# Shaping a nanobody against a YbaB/EbfC protein

The target is a bacterial nucleoid-associated protein of the YbaB/EbfC family. Its binding site combines β-strands, which offer backbone hydrogen bonds, with neighbouring helices that present both hydrophobic and charged side chains.

Target sequence: MTSLSQAKDLFRMQREAKKVRKLLKKIHVEAEAEGVKVVVNGEQEVVSIEIAEEVPRESIAPRLIDALNRALKKAQVVAAEQMQGVLGDMGLPTEEGMRGLGK

Starting nanobody (VHH): QVQLVESGGGLVQAGGSLKVSCAASGRTSGNLPTAWFRQAPGKEREFVSGISSSGSTYYADSVKGRFTISRDNTKNTVSLQMDSLKPEDTAVYYCAASTGDSWWASEPQVYKYWGQGTQVTVSS

Predicted starting complex, target first:
Amino acid sequence: MTSLSQAKDLFRMQREAKKVRKLLKKIHVEAEAEGVKVVVNGEQEVVSIEIAEEVPRESIAPRLIDALNRALKKAQVVAAEQMQGVLGDMGLPTEEGMRGLGK
Amino acid sequence: QVQLVESGGGLVQAGGSLKVSCAASGRTSGNLPTAWFRQAPGKEREFVSGISSSGSTYYADSVKGRFTISRDNTKNTVSLQMDSLKPEDTAVYYCAASTGDSWWASEPQVYKYWGQGTQVTVSS
Repeated sequence: MTSLSQAKDLFRMQREAKKVRKLLKKIHVEAEAEGVKVVVNGEQEVVSIEIAEEVPRESIAPRLIDALNRALKKAQVVAAEQMQGVLGDMGLPTEEGMRGLGK
Repeated sequence: QVQLVESGGGLVQAGGSLKVSCAASGRTSGNLPTAWFRQAPGKEREFVSGISSSGSTYYADSVKGRFTISRDNTKNTVSLQMDSLKPEDTAVYYCAASTGDSWWASEPQVYKYWGQGTQVTVSS
């Protein structure tokens, strides 16, 4: 394998990675902890936080931490599941078949 | 399989209102993340509104304040109430759904199920 061939493959992979990241930003995942609701995207960016008026002040931080961590973790799973067909169409390997997600 | 059927399209004057509905049938394990997309002639399909499996609602900027998405779990129906309609809203409206919970997307490629579309025409 030549170094020129390796360089062409790397440029192609970078271009496809940028396309995947753009698609992931359009996927949104939500989680809620007793009146505290968060939305993150498939790039694991926090998109919004909503806190109901009845949530006690001392409860905001712990509920926010819980909701954010669950949303961020789920964003990885949802992105992998919903992008599996898209990645296959781009000729990229998918890890969903290796995870055994037969549910 | 899930089948989606849109209804409620038609002709309406600018400033008027119209409600389109999307009925889901088949095997489902709960509320599906559902979205409305629209496509005008010669343009790409664009996101209009979505509702997550938990009932959270989302809107494109161009329709915020004019359109309201809602879900009726007893009828397995997602509806889009369209008020203050403009000629620019003229399009075929498609409902789309996928699987999973607590997510939604503004990207049509991630939705597994699609209806056949319903025409909405807004005359001036």

Residues are numbered sequentially along each chain, not by an antibody scheme. All structures, and the effect of every edit, are computed predictions rather than measurements.

In the starting model, the binder's CDR2 loop hydrogen-bonds to target Glu30 and Lys37. Its CDR3 loop follows the target backbone from Lys26 to Glu30 and reaches helical residues such as Leu23, Val78 and Gln82. Each mutant is built from the best design so far and compared with it, and all edits are in the binder.

## The strand edge and adjoining helices

The first mutant carries Ser52→Asn, Ser56→Asn and Trp104→Asn. Both serines hydrogen-bond to target Glu30, Ser56 also to Lys37, while Trp104 lies against target His28 and pairs with its backbone. The predicted effect on binding, judged against the starting design, is a reduction. No reliable pose emerges, so the cause is uncertain, though asparagine may reproduce neither serine's short reach nor tryptophan's broad surface.

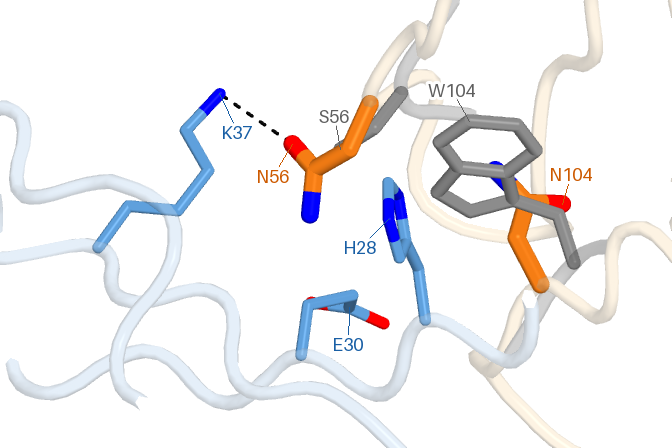
Trp104→Asn and Ser56→Asn near target His28, Glu30 and Lys37, with old side chains gray, new ones orange and target residues blue. Only one of the repeated predictions is pictured each time, with dashes for its possible hydrogen bonds; the text follows the consensus of the predictions, so the two can differ.

The next mutant pairs Trp103→Phe with Val110→Phe. Trp103 rests on target Val29, Val78 and Gln82, and Val110 on Ile27 and Gln82. Carrying these edits, the binder forms a predicted interaction that roughly matches the starting one. Phe110 adds target Leu23, Met83 and Val86, and Phe103 trades Val29 for Ile27. Binder Asp101, Ala105 and Glu107 lose contacts, so gains and losses may cancel. Neither edit is kept here.

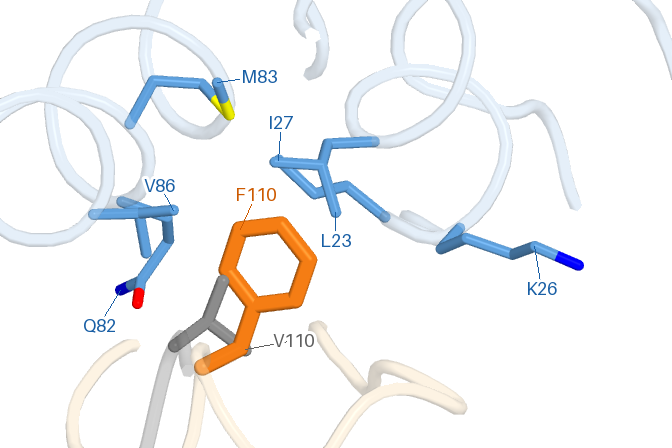
Val110→Phe among target Leu23, Ile27, Gln82, Met83 and Val86.

Ser98→Leu, Ser102→Leu and Trp103→Leu follow. Ser98 hydrogen-bonds to target Gln82, Ser102 pairs backbones with target Glu30, and Trp103 spans strand and helix. The prediction places this mutant below the starting design. Its position on the target is unresolved, but leucine lacks both a hydroxyl and an aromatic ring, and either loss could matter.

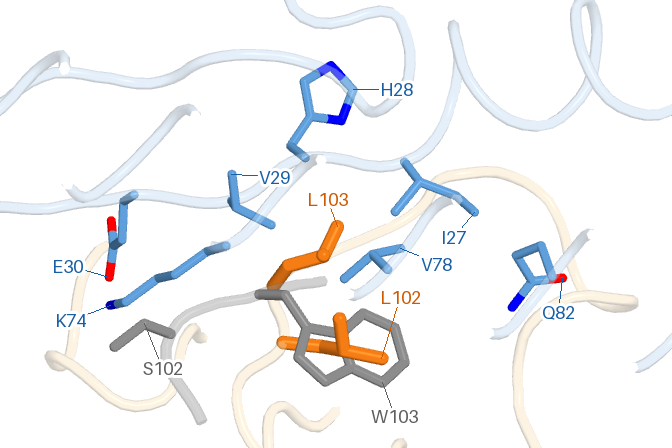
Trp103→Leu and Ser102→Leu beside target Val29, Glu30, Val78 and Gln82.

## The hydrophobic patch around target Ile27

Ala105→Ser and Val110→Phe alter residues that both touch target Ile27, with Val110 also meeting Gln82. The predicted verdict on binding is greatly improved, and this mutant becomes the best design so far. Ser105 hydrogen-bonds to the backbone of target Lys26, and Phe110 covers target Leu23, Ile27, Gln82, Met83 and Val86. Binder Tyr58 gains a bond to target Glu30, while Asp101 loses its backbone bond to target Lys74, and Ser106 and Glu107 lose polar links to target Lys26.

The ring probably fills a patch that valine cannot span, while the hydroxyl anchors the loop. Phe110 brought no net gain alongside Trp103→Phe, however, so the credit belongs to the pair.

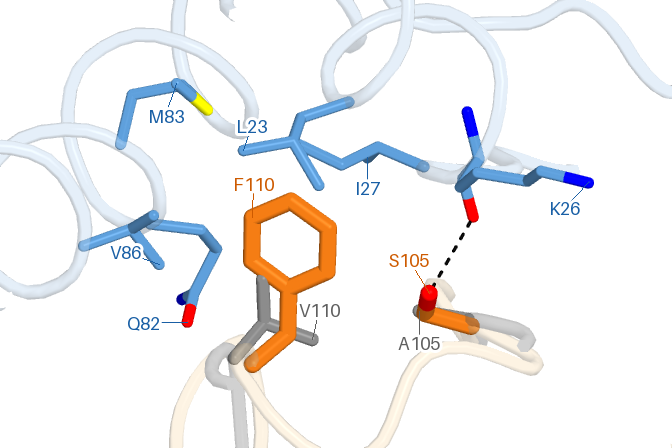
Val110→Phe and Ala105→Ser with target Leu23, Lys26, Ile27, Met83 and Val86.

Trp103→Ser and Phe110→Val replace the ring on target Val29, Val78 and Gln82 and the ring on the hydrophobic patch. This mutant is expected to be far less able to bind. Ser103 only grazes the target, and Val110 reaches just target Leu23 and Ile27. Binder Glu107 regains its salt bridge to target Lys26, but that apparently cannot repay the lost hydrophobic burial.

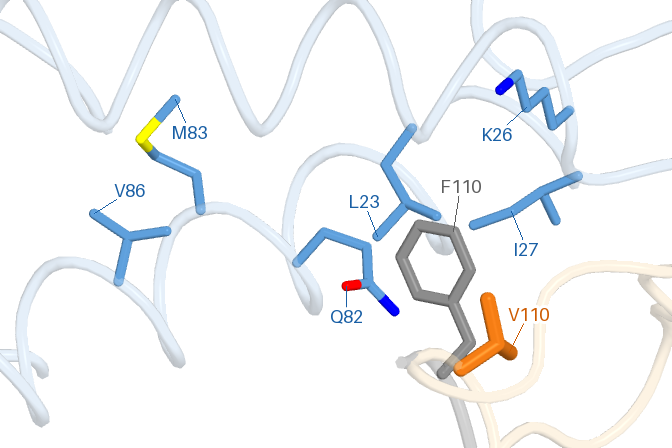
Phe110→Val facing target Leu23, Ile27, Gln82, Met83 and Val86.

## The target strand from His28 to Glu30

Another mutant combines Ser52→Ala, Ser102→Leu and Trp103→Phe. Ser52 hydrogen-bonds to target Glu30, Ser102 pairs with that residue's backbone, and Trp103 sits on target Val29, Val78 and Gln82. Judged against the best design so far, the computed effect is an improvement, and all three edits are carried forward.

Phe103 now pairs with the backbone of target His28 and lies against Val29, Glu30 and Val39. Leu102 settles on target Ile27, Trp104 gains further backbone bonding to target His28, and Asp101 leans on target Lys74. Ala52 has no lasting contact, and binder Tyr58 releases target Glu30. A better fit between loop and strand probably outweighs those losses. Phe103 did not sit this way in the earlier mutant, so its placement seems to depend on its neighbours.

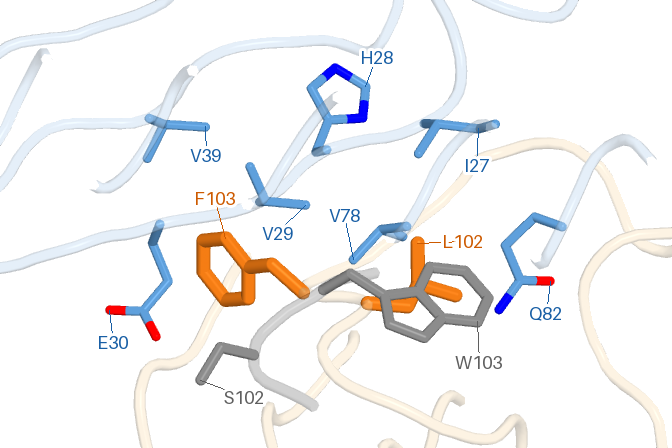
Trp103→Phe and Ser102→Leu along target Ile27, His28, Val29, Glu30 and Val39.

Next come Ser56→Gln, Phe103→Ile and Ser106→Ala. Ser56 hydrogen-bonds to target Glu30, Phe103 lies along the strand, and Ser106 just brushes target Lys26. With these edits, the modelled interaction is much weaker than that of the best design so far. The model settles on no clear pose. Branched isoleucine may fit the strand less well than a flat ring, or glutamine may be too long.

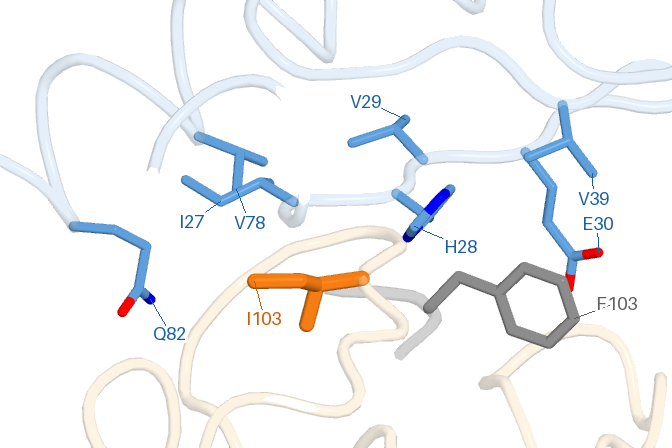
Phe103→Ile near target His28, Val29, Glu30 and Val39.

Ser54→Ala, Thr57→Ser and Phe103→Trp span both loops. Ser54 hydrogen-bonds to target Glu30, Thr57 skims target Lys37, and Phe103 contacts target His28 through Glu30 and Val39. The prediction puts this mutant far below the best design so far. Ala54 hardly reaches Glu30, and Trp103 returns to target Val29, Val78 and Gln82. Binder Leu102 moves from target Ile27 to Lys74, and backbone bonding to target His28 diminishes. The larger ring seems to restore the older arrangement, although the missing hydroxyl may also contribute.

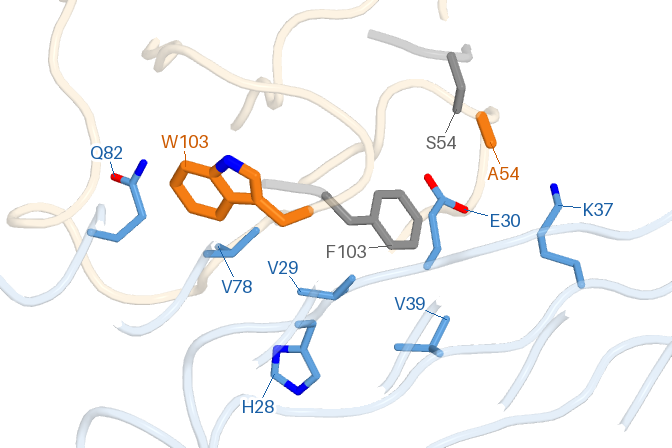
Phe103→Trp and Ser54→Ala with target Val29, Glu30, Val39, Val78 and Gln82.

Phe103→Tyr and Trp104→Leu change the residues that pair with the backbone of target His28. Here the computed verdict is greatly worsened binding, with no dependable pose to inspect. Tyrosine may push a hydroxyl toward the target's valines, and leucine would offer His28 less surface than tryptophan does.

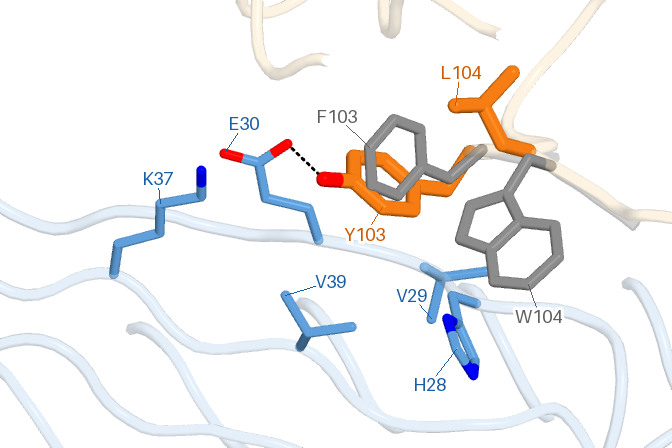
Phe103→Tyr and Trp104→Leu beside target His28, Val29, Glu30 and Val39.

## CDR2 and the flanks of CDR3

Ser56→Lys comes with Gly100→Asn. Ser56 touches and hydrogen-bonds to target Glu30, whereas Gly100 has only glancing contact with target Glu81. The mutant is predicted to be much less able to bind. The binder shifts, with Lys56 lying across target Glu30 and Val39 and forming a salt bridge to Glu50, while Asn100 stays peripheral. Binder Tyr58 gains contacts, but Ser98 and Thr99 lose their hydrogen bonds to target Gln82. The new charge pair may come at the expense of CDR3's hold on the helix.

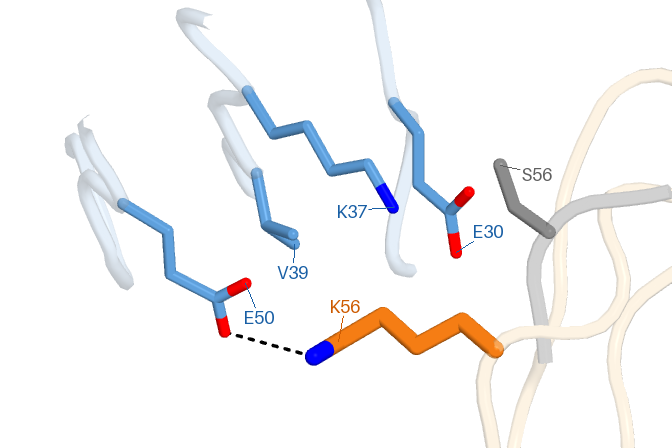
Ser56→Lys among target Glu30, Lys37, Val39 and Glu50.

Consider now Ser105→Ala, Phe110→Leu and Lys112→Arg. Ser105 bonds to the backbone of target Lys26, Phe110 fills the hydrophobic patch, and Lys112 has no consistent partner. The predicted effect on binding is a large reduction. The pose is uncertain, but removing the anchoring hydroxyl while shrinking the side chain on the patch is a plausible cause.

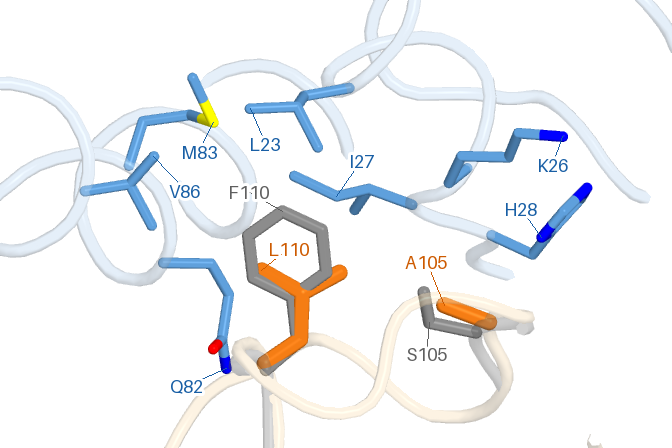
Phe110→Leu and Ser105→Ala, overlaid on the earlier design's pose, near target Leu23, Lys26, Ile27 and Met83.

Phe103→Trp and Phe110→Gly edit the ring on the target strand and the ring between target Leu23 and Met83. Carrying both, the binder is modelled to interact far more weakly than the best design so far. No trustworthy pose results. Glycine would leave the patch uncovered, and tryptophan may again rearrange the loop.

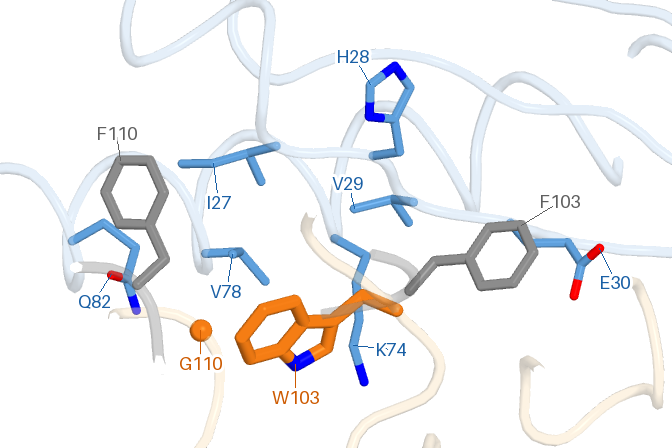
Phe103→Trp and Phe110→Gly with target Ile27, Val29, Val78 and Gln82.

Ser56→Gly, Ser98→Asp and Ser105→Thr replace serines that hydrogen-bond to target Glu30, Gln82 and the Lys26 backbone, respectively. Computation ranks this mutant far below the best design so far and leaves its contacts unresolved. Glycine removes a hydroxyl, aspartate adds charge and threonine adds a methyl branch, any of which could disturb a close polar contact.

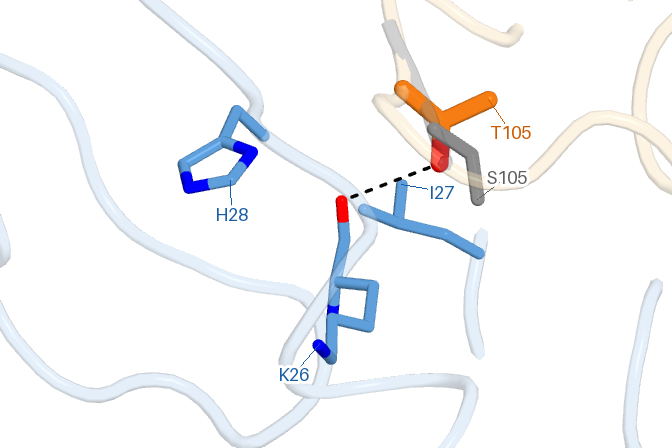
Ser105→Thr beside target Lys26, Ile27 and His28.

## The CDR3 tip and the surface around target Glu30

Ser56→Glu, Leu102→Ile and Trp104→Ser alter residues resting on target Glu30, Ile27 and His28, respectively. The predicted verdict is much poorer binding. In a shifted pose, Glu56 meets target Ser48 and lies near the like-charged Glu50. Ile102 moves to target Lys74 and Val78, Ser104 bonds to the backbone of target Lys26, and binder Ser98 and Thr99 lose their bonds to target Gln82. Charge repulsion and the loss of tryptophan's packing may both contribute.

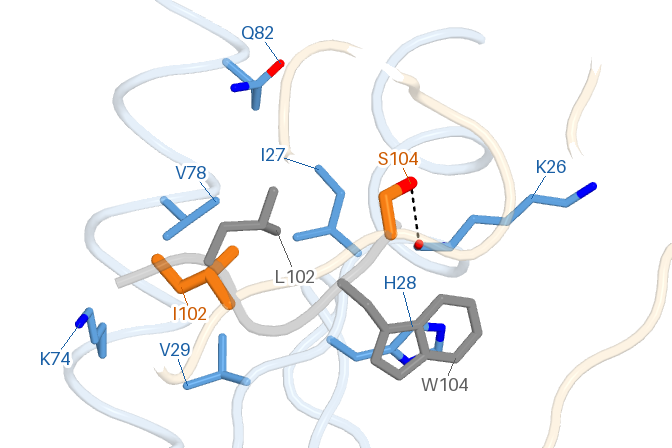
Leu102→Ile and Trp104→Ser with target Lys26, Ile27, His28, Lys74 and Val78.

Thr57→Ser and Leu102→Val each remove a carbon. Thr57 lightly touches target Lys37, and Leu102 leans on target Ile27. This mutant is expected to leave the binder far less able to bind. Without a reliable pose, contacts cannot explain the drop. One possibility is that valine, β-branched like isoleucine, suits the loop less well than leucine.

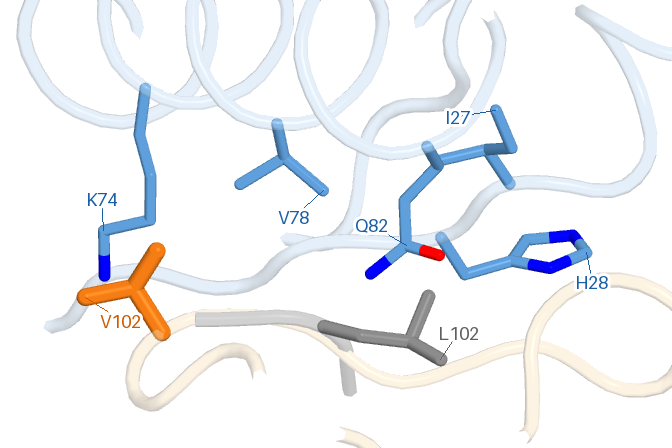
Leu102→Val, overlaid on the earlier design's pose, near target Ile27, His28 and Val78.

Ser56→Thr, Leu102→Ile and Ser105→Gly change the partners of target Glu30, Ile27 and the Lys26 backbone. Against the best design so far, the computed effect is a steep reduction in binding, and the binder's placement is unclear. Branching at binder position 102 is again a suspect, but so are the added bulk at 56 and the lost hydroxyl at 105.

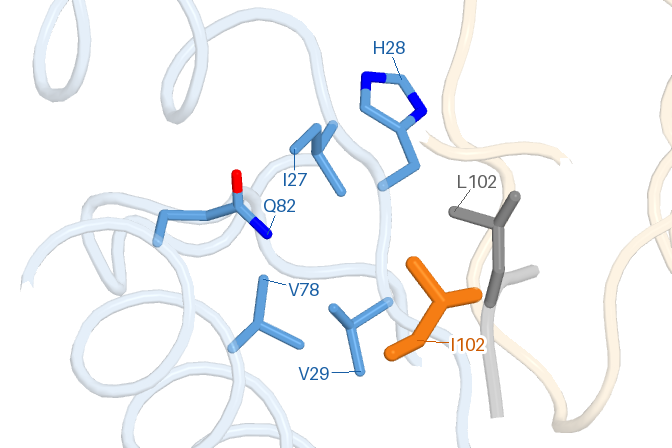
Leu102→Ile beside target Ile27, His28, Val29 and Val78.

Ser56→Arg and Asp101→Trp replace the serine bonded to target Glu30 and the aspartate lying against target Lys74. With this pair, the predicted interaction is far weaker than that of the best design so far. No convincing pose appears. Arginine may be too long despite complementing the glutamate's charge, and tryptophan removes a negative charge beside the lysine.

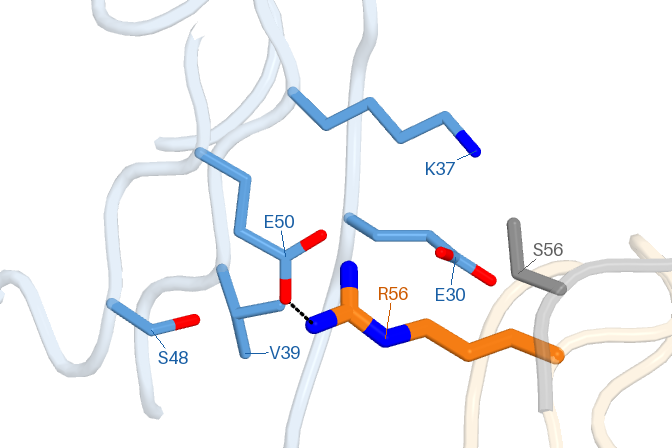
Ser56→Arg among target Glu30, Lys37, Val39, Ser48 and Glu50.

Ser56→Arg also appears with Trp104→Tyr and Phe110→Leu. The old residues contact target Glu30, His28 and the hydrophobic patch, respectively. The prediction places this mutant far below the best design so far, without a well-defined pose. Extra bulk in CDR2 and smaller packing surfaces in CDR3 are both possible causes.

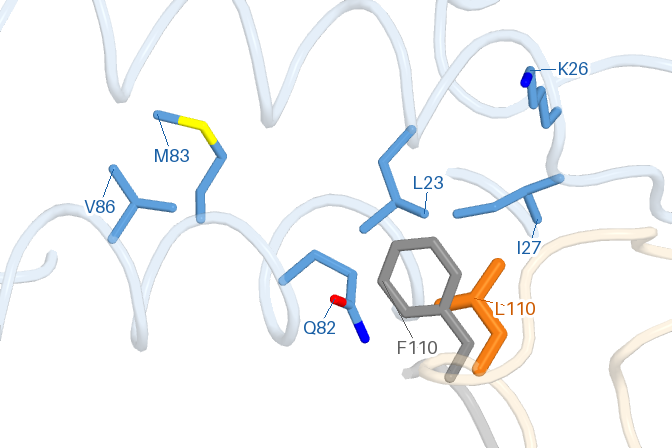
Phe110→Leu facing target Leu23, Ile27, Gln82, Met83 and Val86.

## The whole interface

The best design overall carries Ser52→Ala, Ser102→Leu, Trp103→Phe, Ala105→Ser and Val110→Phe. It is predicted to bind far better than the starting nanobody, and its interface is modelled with confidence.

Final sequence: QVQLVESGGGLVQAGGSLKVSCAASGRTSGNLPTAWFRQAPGKEREFVSGIASSGSTYYADSVKGRFTISRDNTKNTVSLQMDSLKPEDTAVYYCAASTGDLFWSSEPQFYKYWGQGTQVTVSS

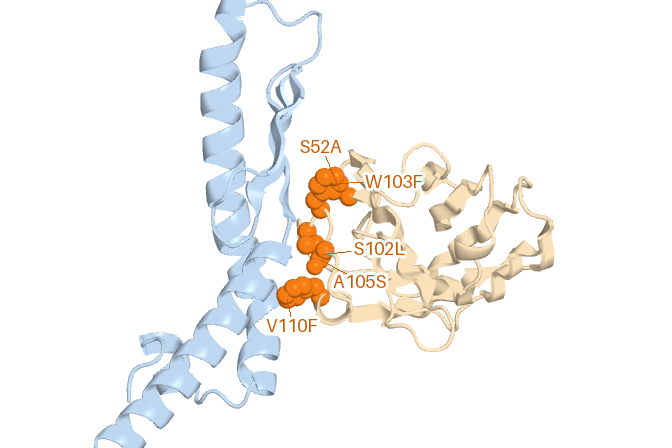
The final complex, with the target pale blue, the binder pale orange and side chains that differ from the start as orange spheres.

Every mutant combines edits, so preferences at single positions remain inferences. The predictions favor a CDR3 that pairs with the target strand while covering the hydrophobic surface beside it. Binder Phe103 and Trp104 bond to the backbone of target His28 and supply aromatic packing, and Leu102 rests on target Ile27. Phe110 provides a ring broad enough to span target Leu23, Ile27, Gln82, Met83 and Val86.

Around this core, the predictions favor small hydroxyl side chains: Ser54 and Ser56 for target Glu30, Ser98 for target Gln82, and Ser105 for the backbone of target Lys26. In this arrangement, they disfavor binders with long or charged residues at 56, β-branched residues at 102, replacements for phenylalanine at 103 or serine at 105, or smaller side chains at 104 and 110.